# Nanobody replacements against a Pseudomonas oxidoreductase

The target is an oxidoreductase molybdopterin-binding domain-containing protein from Pseudomonas.

Target sequence: MSLQRHFWAMMAIVMLPALALAGGDAYPVDRPALILHLSDDQTVQLTLQDLAKLPKRSLTVQDSPNSAPIVWTGVDAEALFNSLNVQLPPFKRLRLEALNLYSALLPRSDIEKFHPIIAYSRDGQSVPVHESGPLFWIYPFDDYPELRTQIYYSRAVWQLSDIYFE

Starting nanobody (the binder), numbered sequentially: EVQLAESGGGLVEPGGSLRLSCAASGRTSSIAIMGWGRQAPGKQRELVATILNENNTGYVDSVKGRFTISRDNAKNTVYLQMNSLKPEDTAVYYCNAILARGRFTGKESWGQGTQVTVSS

Predicted complex (target, then binder):
């Protein structure tokens, strides 16, 4: 029996959206920030502390033609998935959901081809909810010109809170 | 800078309907996502519906099937059609916008709110 899965304590009640909207302060590092939905009855909840323990990866991305690039730091999505102590279900796509209720679908091949990150830092700083934090799904847009289309921009989810394996 | 002005609130009986409107003015070209939040007495404000476009909308579970968000980009206006209203829907409803500062940076803006009261 592995308590590292954290299933039973967090699975029944998700109160995060209401509490997360309350503050302009930094997102608490020990509060669940990302929920992975492996099945209807199986979830994994991760805090910013949990994510920060994994090997970090940074992406430098041009935000607009006339601004300084942004340095995003986080965890490689594939590395996060491989670090789980549970077997992932077979999946063809991910559904990403945000605290602001935005959602996007992306194929599994995006992970394997482009290696997006789940970022918890923007230019060395944590990001509060009202500035579209605490988590971002970011592609390496500067490394792959084909990502510079609305299709992939729409898959770069701000305020990421949930990932569904479908 | 964007200003958001809500209208359409009021008093309605349970099971009734209301349509909220929110007109955006100012630098409206920076608006990426529009939405509606609500704040019930003694509670924190929560988002209830958001819209990027007609094919990309989001709803909190408690309103799915009852509320419909829509957007008229030519008028810079977002609407919330609220059907089958319940007393627990009583709240001040606020228009919300996510203003793009760049391609990957954004900031919230909120309106001043419109009261919705559902009571017998």
């Amino acid at each position: 029996m592995s308590l590292q899965r954290h299933f039973w304590a967090m699975m029944a009640i998700v109160m995060l959206p209401a509490l997360a909207l309350a503050g302009g302060d930094a997102y608490p590092v020990d509060r669940p920030a990302l929920i992975l939905h492996l099945s209807d009855d199986q979830t994994v909840q991760l805090t910013l502390q949990d994510l920060a323990k994994l090997p970090k990866r940074s992406l430098t991305v041009q935000d607009s033609p006339n601004s300084a690039p942004i340095v995003w730091t986080g965890v490689d999505a594939e590395a996060l998935f491989n670090s789980l102590n549970v077997q992932l279900p077979p999946f063809k796509r991910l559904r990403l959901e945000a605290l602001n209720l935005y959602s996007a679908l992306l194929p599994r091949s995006d992970i394997e081809k482009f290696h997006p990150i789940i970022a918890y830092s923007r230019d060395g700083q944590s990001v509060p909810v009202h500035e579209s934090g605490p988590l971002f799904w970011i592609y390496p847009f500067d490394d792959y010109p084909e990502l510079r289309t609305q299709i992939y921009y729409s898959r770069a989810v701000w305020q990421l809170s949930d990932i569904y394996f479908e | 800078e964007v200003q958001l002005a809500e209208s359409g609130g009021g008093l309605v009986e349970p099971g009734g309907s209301l349509r909220l409107s929110c007109a955006a003015s100012g630098r409206t070209s920076s608006i990426a996502i529009m939405g509606w939040g609500r704040q019930a007495p003694g509670k924190q404000r929560e988002l209830v519906a958001t819209i990027l476009n007609e094919n990309n909308t989001g709803y909190v579970d408690s309103v799915k099937g009852r509320f419909t968000i829509s957007r008229d980009n030519a008028k810079n206006t977002v609407y919330l059609q609220m059907n089958s209203l319940k007393p627990e829907d009583t709240a001040v409803y606020y228009c919300n916008a996510i203003l793009a500062r760049g391609r990957f940076t954004g900031k919230e803006s909120w309106g001043q709110g419109t009261q919705v009261t559902v009571s017998s």

All structures and outcomes here are model predictions, untested by experiment.

## The middle of CDR3 and nearby sites

Problem: Round 1 makes N56S/I98M/F104R. In CDR2, Asn56 touches the target's Tyr102. In CDR3, Ile98 meets target Trp158, and Phe104 rests against target Val61, Phe141 and Tyr153. What happens?

Solution: Computed binding goes down sharply, and the variant cannot be docked reliably. A charge among hydrophobic residues may be costly, but the replacements are not tested separately.

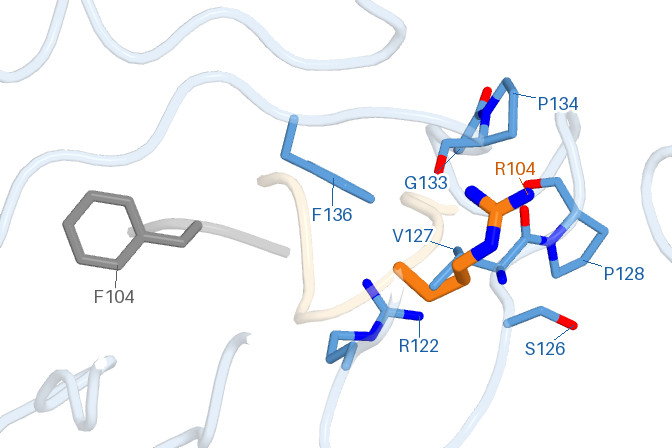
F104R laid onto the earlier pose near target Arg122 and Phe136, with the old side chain gray, the new one orange and target residues blue. These views use one predicted model apiece and draw its polar contacts as dashes; the description keeps to bonds found in a majority of the models.

Problem: Round 2 tries F104L alone. Can leucine take over the contacts with target Val61, Phe141 and Tyr153?

Solution: Predicted affinity decreases greatly, with no dependable binding geometry. Leucine is hydrophobic too, so the ring's size and flat face probably matter.

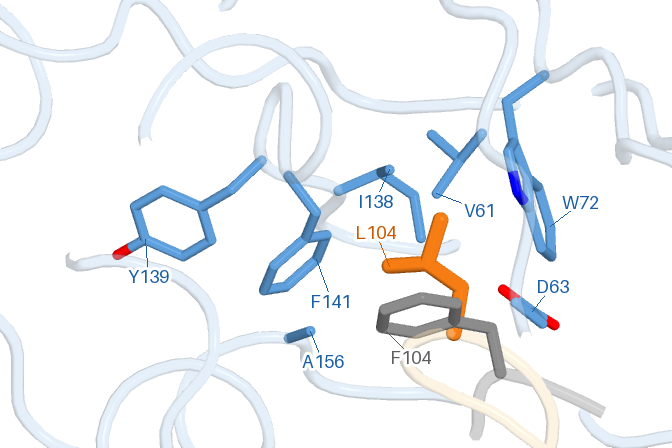
F104L with target Val61, Trp72, Ile138 and Phe141.

Problem: Round 3 puts a larger ring against those same target residues with F104W. How does it fare?

Solution: It is expected to hurt, though less than leucine, and placement is again uncertain. The site seems to favor an aromatic ring of phenylalanine's size.

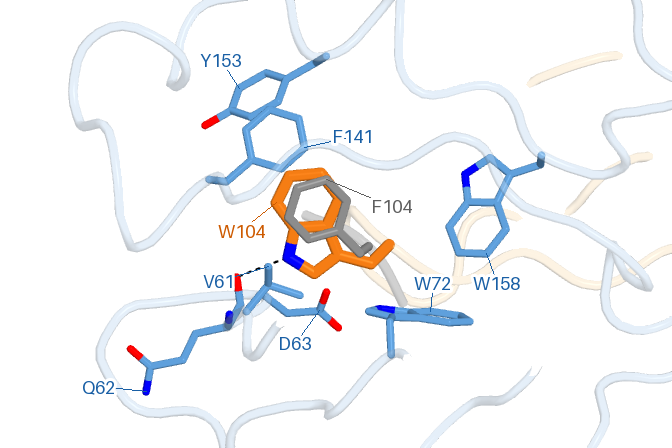
F104W with target Val61, Phe141, Tyr153 and Trp158.

## CDR2 and both sides of CDR3

Problem: Thr50 in CDR2 hydrogen-bonds to the backbone of target Asn100. What does T50W do in round 4?

Solution: The variant is far less likely to bind, by the model, which finds no convincing complex. Tryptophan removes the hydroxyl and probably crowds the target's loop.

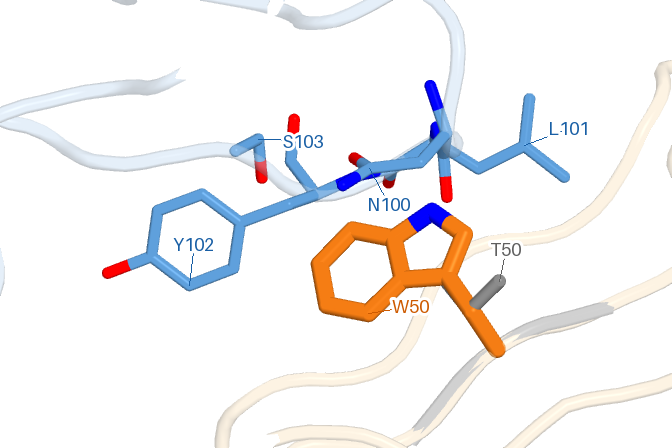
T50W laid onto the earlier pose beside target Asn100, Leu101 and Tyr102.

Problem: Round 5 combines I98F/T105I/K107R in CDR3. Ile98 contacts target Trp158, Thr105 contacts target Arg122, and Lys107 grazes target His130 and Ser132. What is the effect?

Solution: The set is predicted to be strongly deleterious. Without a trustworthy structure, contacts cannot show which replacement is responsible.

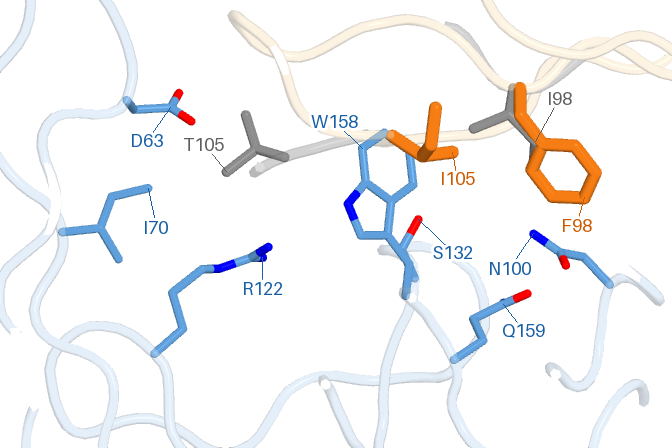
T105I and I98F laid onto the earlier pose near target Asp63, Arg122 and Trp158.

Problem: Round 6 tests G106A/K107R. Gly106 hydrogen-bonds through its backbone to target Ser132, which Lys107 brushes along with His130. How does binding respond?

Solution: Computed binding goes up substantially, making this the current lead. Ala106 contacts target Trp158 in place of the Ser132 bond, and binder Thr105 gains contact and a backbone hydrogen bond with target Asp63. Arg107 stays peripheral. The added methyl may fill space beside the indole, though this pair cannot isolate its effect.

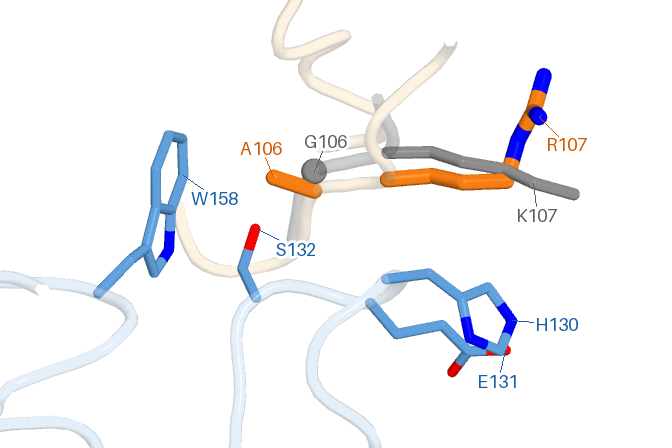
G106A/K107R with target His130, Glu131, Ser132 and Trp158.

Problem: Round 7 makes I98F alone in the current lead, where Ile98 leans on target Trp158. What follows?

Solution: Predicted affinity increases, and the replacement is kept. Phe98 lies against target Asn100 and Gln159, while binder Ala106 recovers the backbone bond to target Ser132. The ring probably covers those amide-bearing residues well. Round 5 therefore seems to reflect the accompanying replacements or the earlier background.

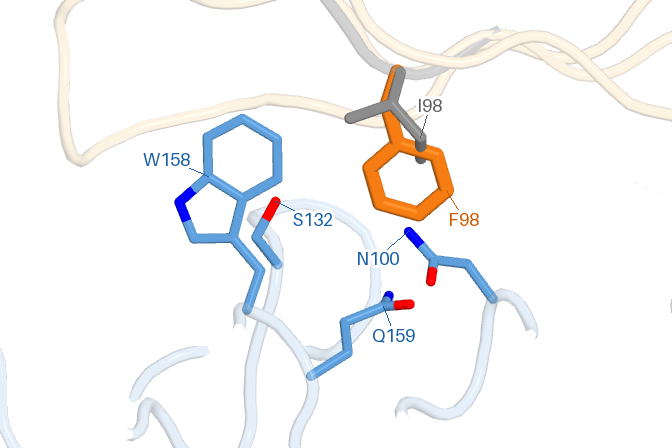
I98F with target Asn100, Ser132, Trp158 and Gln159.

Problem: Gly102 in CDR3 only skims target Asp63. What comes of G102E in round 8?

Solution: It is expected to hurt badly, and the model cannot settle on a complex. Glutamate may repel Asp63, or the loop may need glycine's flexibility.

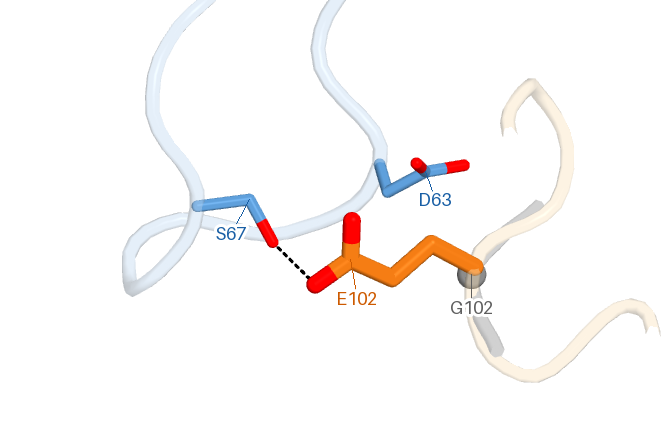
G102E with target Asp63 and Ser67.

Problem: Round 9 tries F98Q/R107N. Phe98 contacts target Asn100 and Gln159, while Arg107 lightly touches target His130, Glu131 and Ser132. How do the amides compare?

Solution: The pair is predicted to be about neutral, so the current lead stands. Gln98 hydrogen-bonds to target Asn100 and Ser132 and contacts Trp158, which binder Ala32 leaves. Asn107 remains marginal. Polar bonds may compensate for the missing ring.

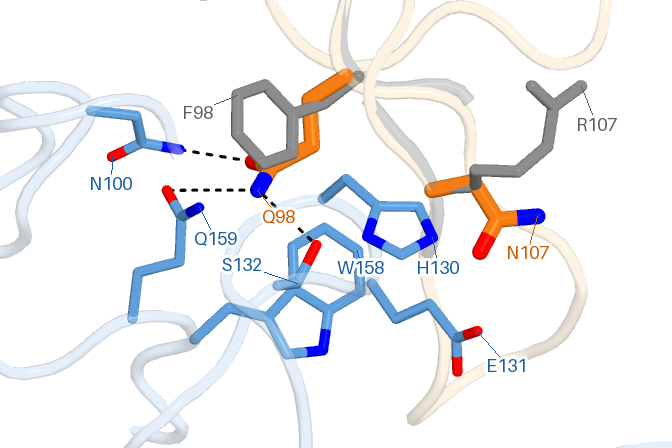
F98Q/R107N with target Asn100, His130, Ser132 and Trp158.

Problem: Round 10 makes L52Q/A100L/E108M. Leu52 in CDR2 grazes target Tyr102. In CDR3, Ala100 has no lasting contact, and Glu108 touches target His130 and pairs with its backbone. What results?

Solution: Computed binding goes up, and all three enter the current lead. Binder Leu100 reaches target Trp158, and Met108 adds target Val129 while retaining the His130 interactions. Gln52 remains peripheral. Binder Ala32 and Thr50 lose contact with target Trp158 and Leu101, respectively. Added hydrophobic burial is a plausible cause, with no single replacement proven responsible.

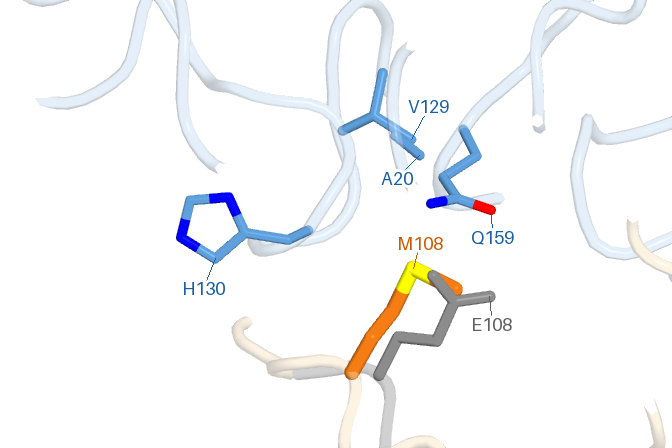
E108M with target Ala20, Val129, His130 and Gln159.

## Facing the target's Asp63 and Trp158

Problem: Round 11 tests F104L/T105I. Phe104 now contacts target Val61, Asp63, Phe136, Ile138, Phe141 and Tyr153, and Thr105 hydrogen-bonds to Asp63 through side chain and backbone. What is predicted?

Solution: The variant is less likely to bind, by the model. Leu104 keeps its backbone bonds but loses packing against target Val61, Asp63 and Ile138. Ile105 touches target Asp63, Ile70 and Trp72 without hydrogen bonding. These losses apparently outweigh gains elsewhere, including binder Ala32 and Phe98 reaching target Trp158.

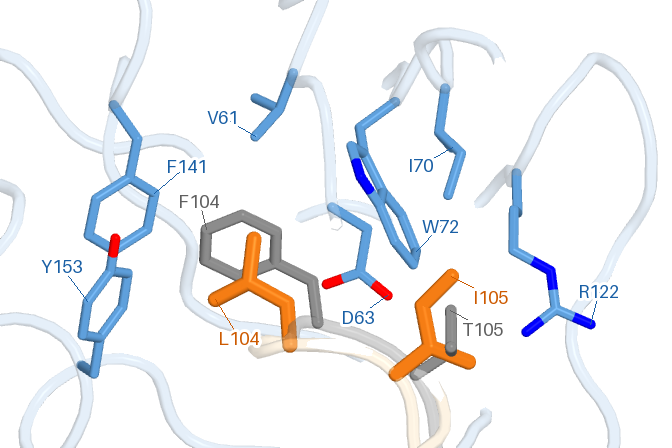
F104L/T105I with target Val61, Asp63, Ile70, Trp72 and Phe141.

Problem: Ala106 touches target Trp158 and bonds through its backbone to target Ser132. What does A106G do in round 12?

Solution: Predicted affinity decreases. Gly106 keeps the bond but loses Trp158, although binder Phe98 picks up that residue. This isolates the methyl group, which probably contributes packing or loop rigidity.

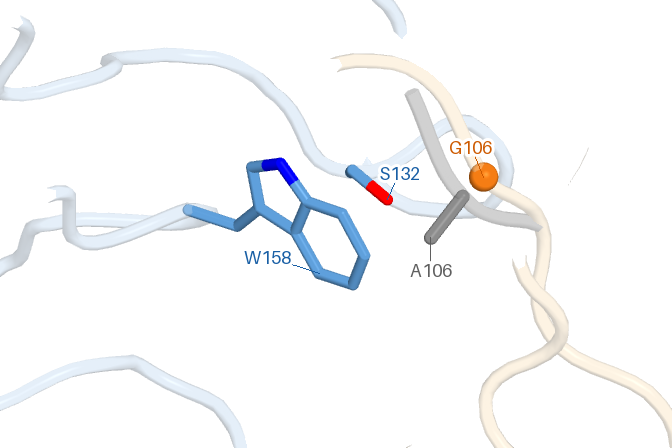
A106G with target Ser132 and Trp158.

## Across the three CDRs

Problem: Round 13 combines I33M/G58N/M108N. Ile33 in CDR1 contacts target Tyr102, Gly58 in CDR2 skims target Leu101, and Met108 meets target Val129 and His130. How does the set fare?

Solution: Computed binding goes down steeply, and the nanobody shifts. Met33 retains target Tyr102, Asn58 contacts target Leu101, and Asn108 trades packing for hydrogen bonds to target Ser132 and Gln159. Binder Asn56 and Phe98 lose their packing partners, so the shift may cost more than the new bonds supply.

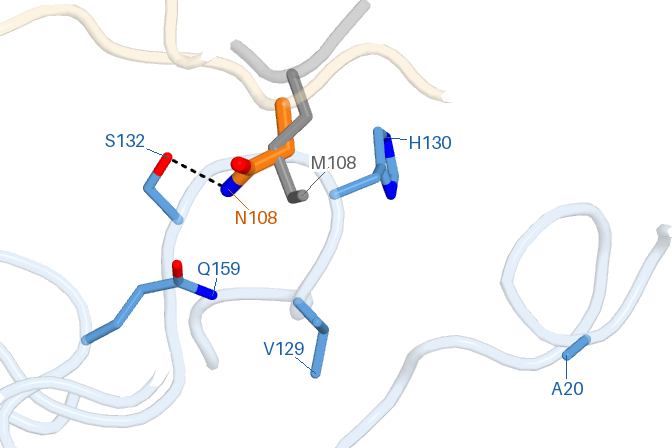
M108N with target Val129, His130, Ser132 and Gln159.

Problem: Round 14 makes A32W/L100W/R103V. Ala32 in CDR1 grazes target Trp158, Leu100 rests against it, and Arg103 touches target Tyr153 and bonds to Asp63 through its backbone. What is the outcome?

Solution: A large loss of affinity is predicted. Trp32 contacts target Trp158, but Trp100 finds no stable partner, and Val103 loses backbone-to-backbone pairing with target Asp63. Binder Phe104 loses target Tyr153 and its bond to Trp158, suggesting that the set displaces CDR3.

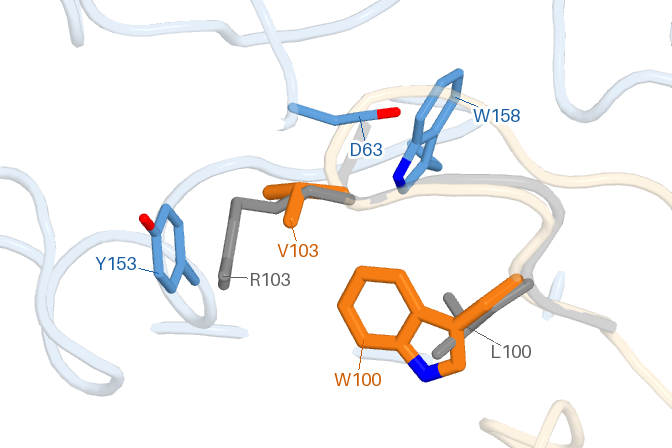
R103V and L100W with target Asp63, Tyr153 and Trp158.

Problem: Round 15 tries G58M alone, where glycine lightly touches target Leu101. What does a side chain do here?

Solution: It is predicted to be deleterious. Met58 contacts target Leu101, and binder Thr50 and Phe98 gain contacts too. However, binder Asn56 loses target Tyr102, and Met108 loses packing with target Val129 and His130. Bulk here may nudge the nanobody out of position.

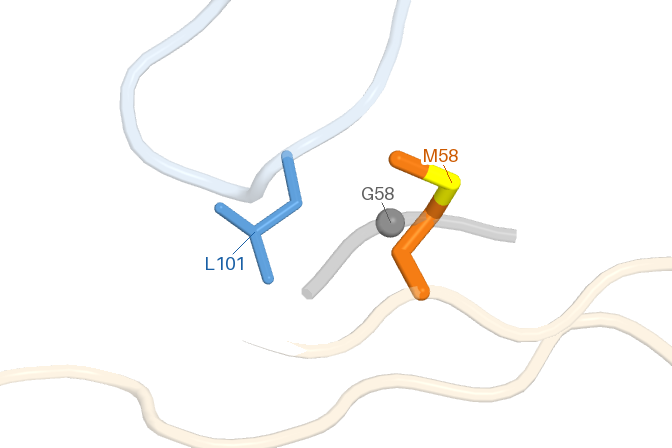
G58M with target Leu101.

Problem: Round 16 tests F98N/A106Y. Phe98 lies against target Asn100 and Gln159, and Ala106 engages target Ser132 and Trp158. What happens?

Solution: The pair is expected to hurt severely, leaving no credible docking. Tyrosine may overfill the space beside target Trp158, though Asn98 could also contribute.

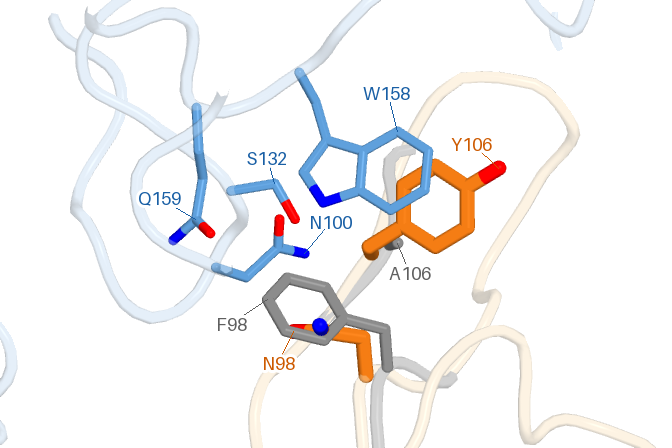
A106Y and F98N with target Asn100, Ser132, Trp158 and Gln159.

## What this target wants from a binder

The best design comes from round 10 and carries L52Q/I98F/A100L/G106A/K107R/E108M. Its interface is confidently modelled, and its predicted binding far exceeds that of the start.

Final sequence: EVQLAESGGGLVEPGGSLRLSCAASGRTSSIAIMGWGRQAPGKQRELVATIQNENNTGYVDSVKGRFTISRDNAKNTVYLQMNSLKPEDTAVYYCNAFLLRGRFTARMSWGQGTQVTVSS

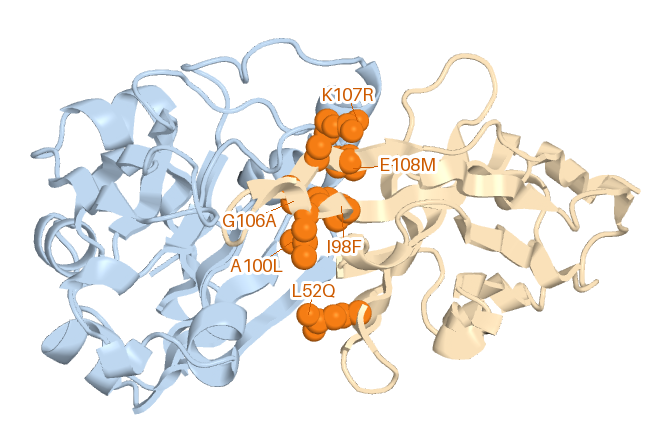
The final complex, with the target pale blue, the binder pale orange and side chains that differ from the start as orange spheres.

The predictions favor an interface led by CDR3. Binder Phe104 fits the hydrophobic patch around target Val61, Phe141 and Tyr153, while Arg103 and Thr105 hydrogen-bond to target Asp63. Small Ala106 suits the space beside target Trp158. Binder position 98 prefers phenylalanine to isoleucine, and glutamine appears tolerable alongside Asn107. Hydrophobic Leu100 and Met108, introduced together, cover target Trp158, Val129 and His130. Outside CDR3, Thr50's hydroxyl bonds to target Asn100, and Ile33 and Asn56 contact target Tyr102.

In the binder, the predictions argue against leucine or tryptophan at 104, tryptophan at 50, methionine at 58, glutamate at 102 and glycine at 106. Isoleucine at 105, tyrosine at 106 and asparagine at 108 are also suspect, though seen only in combinations.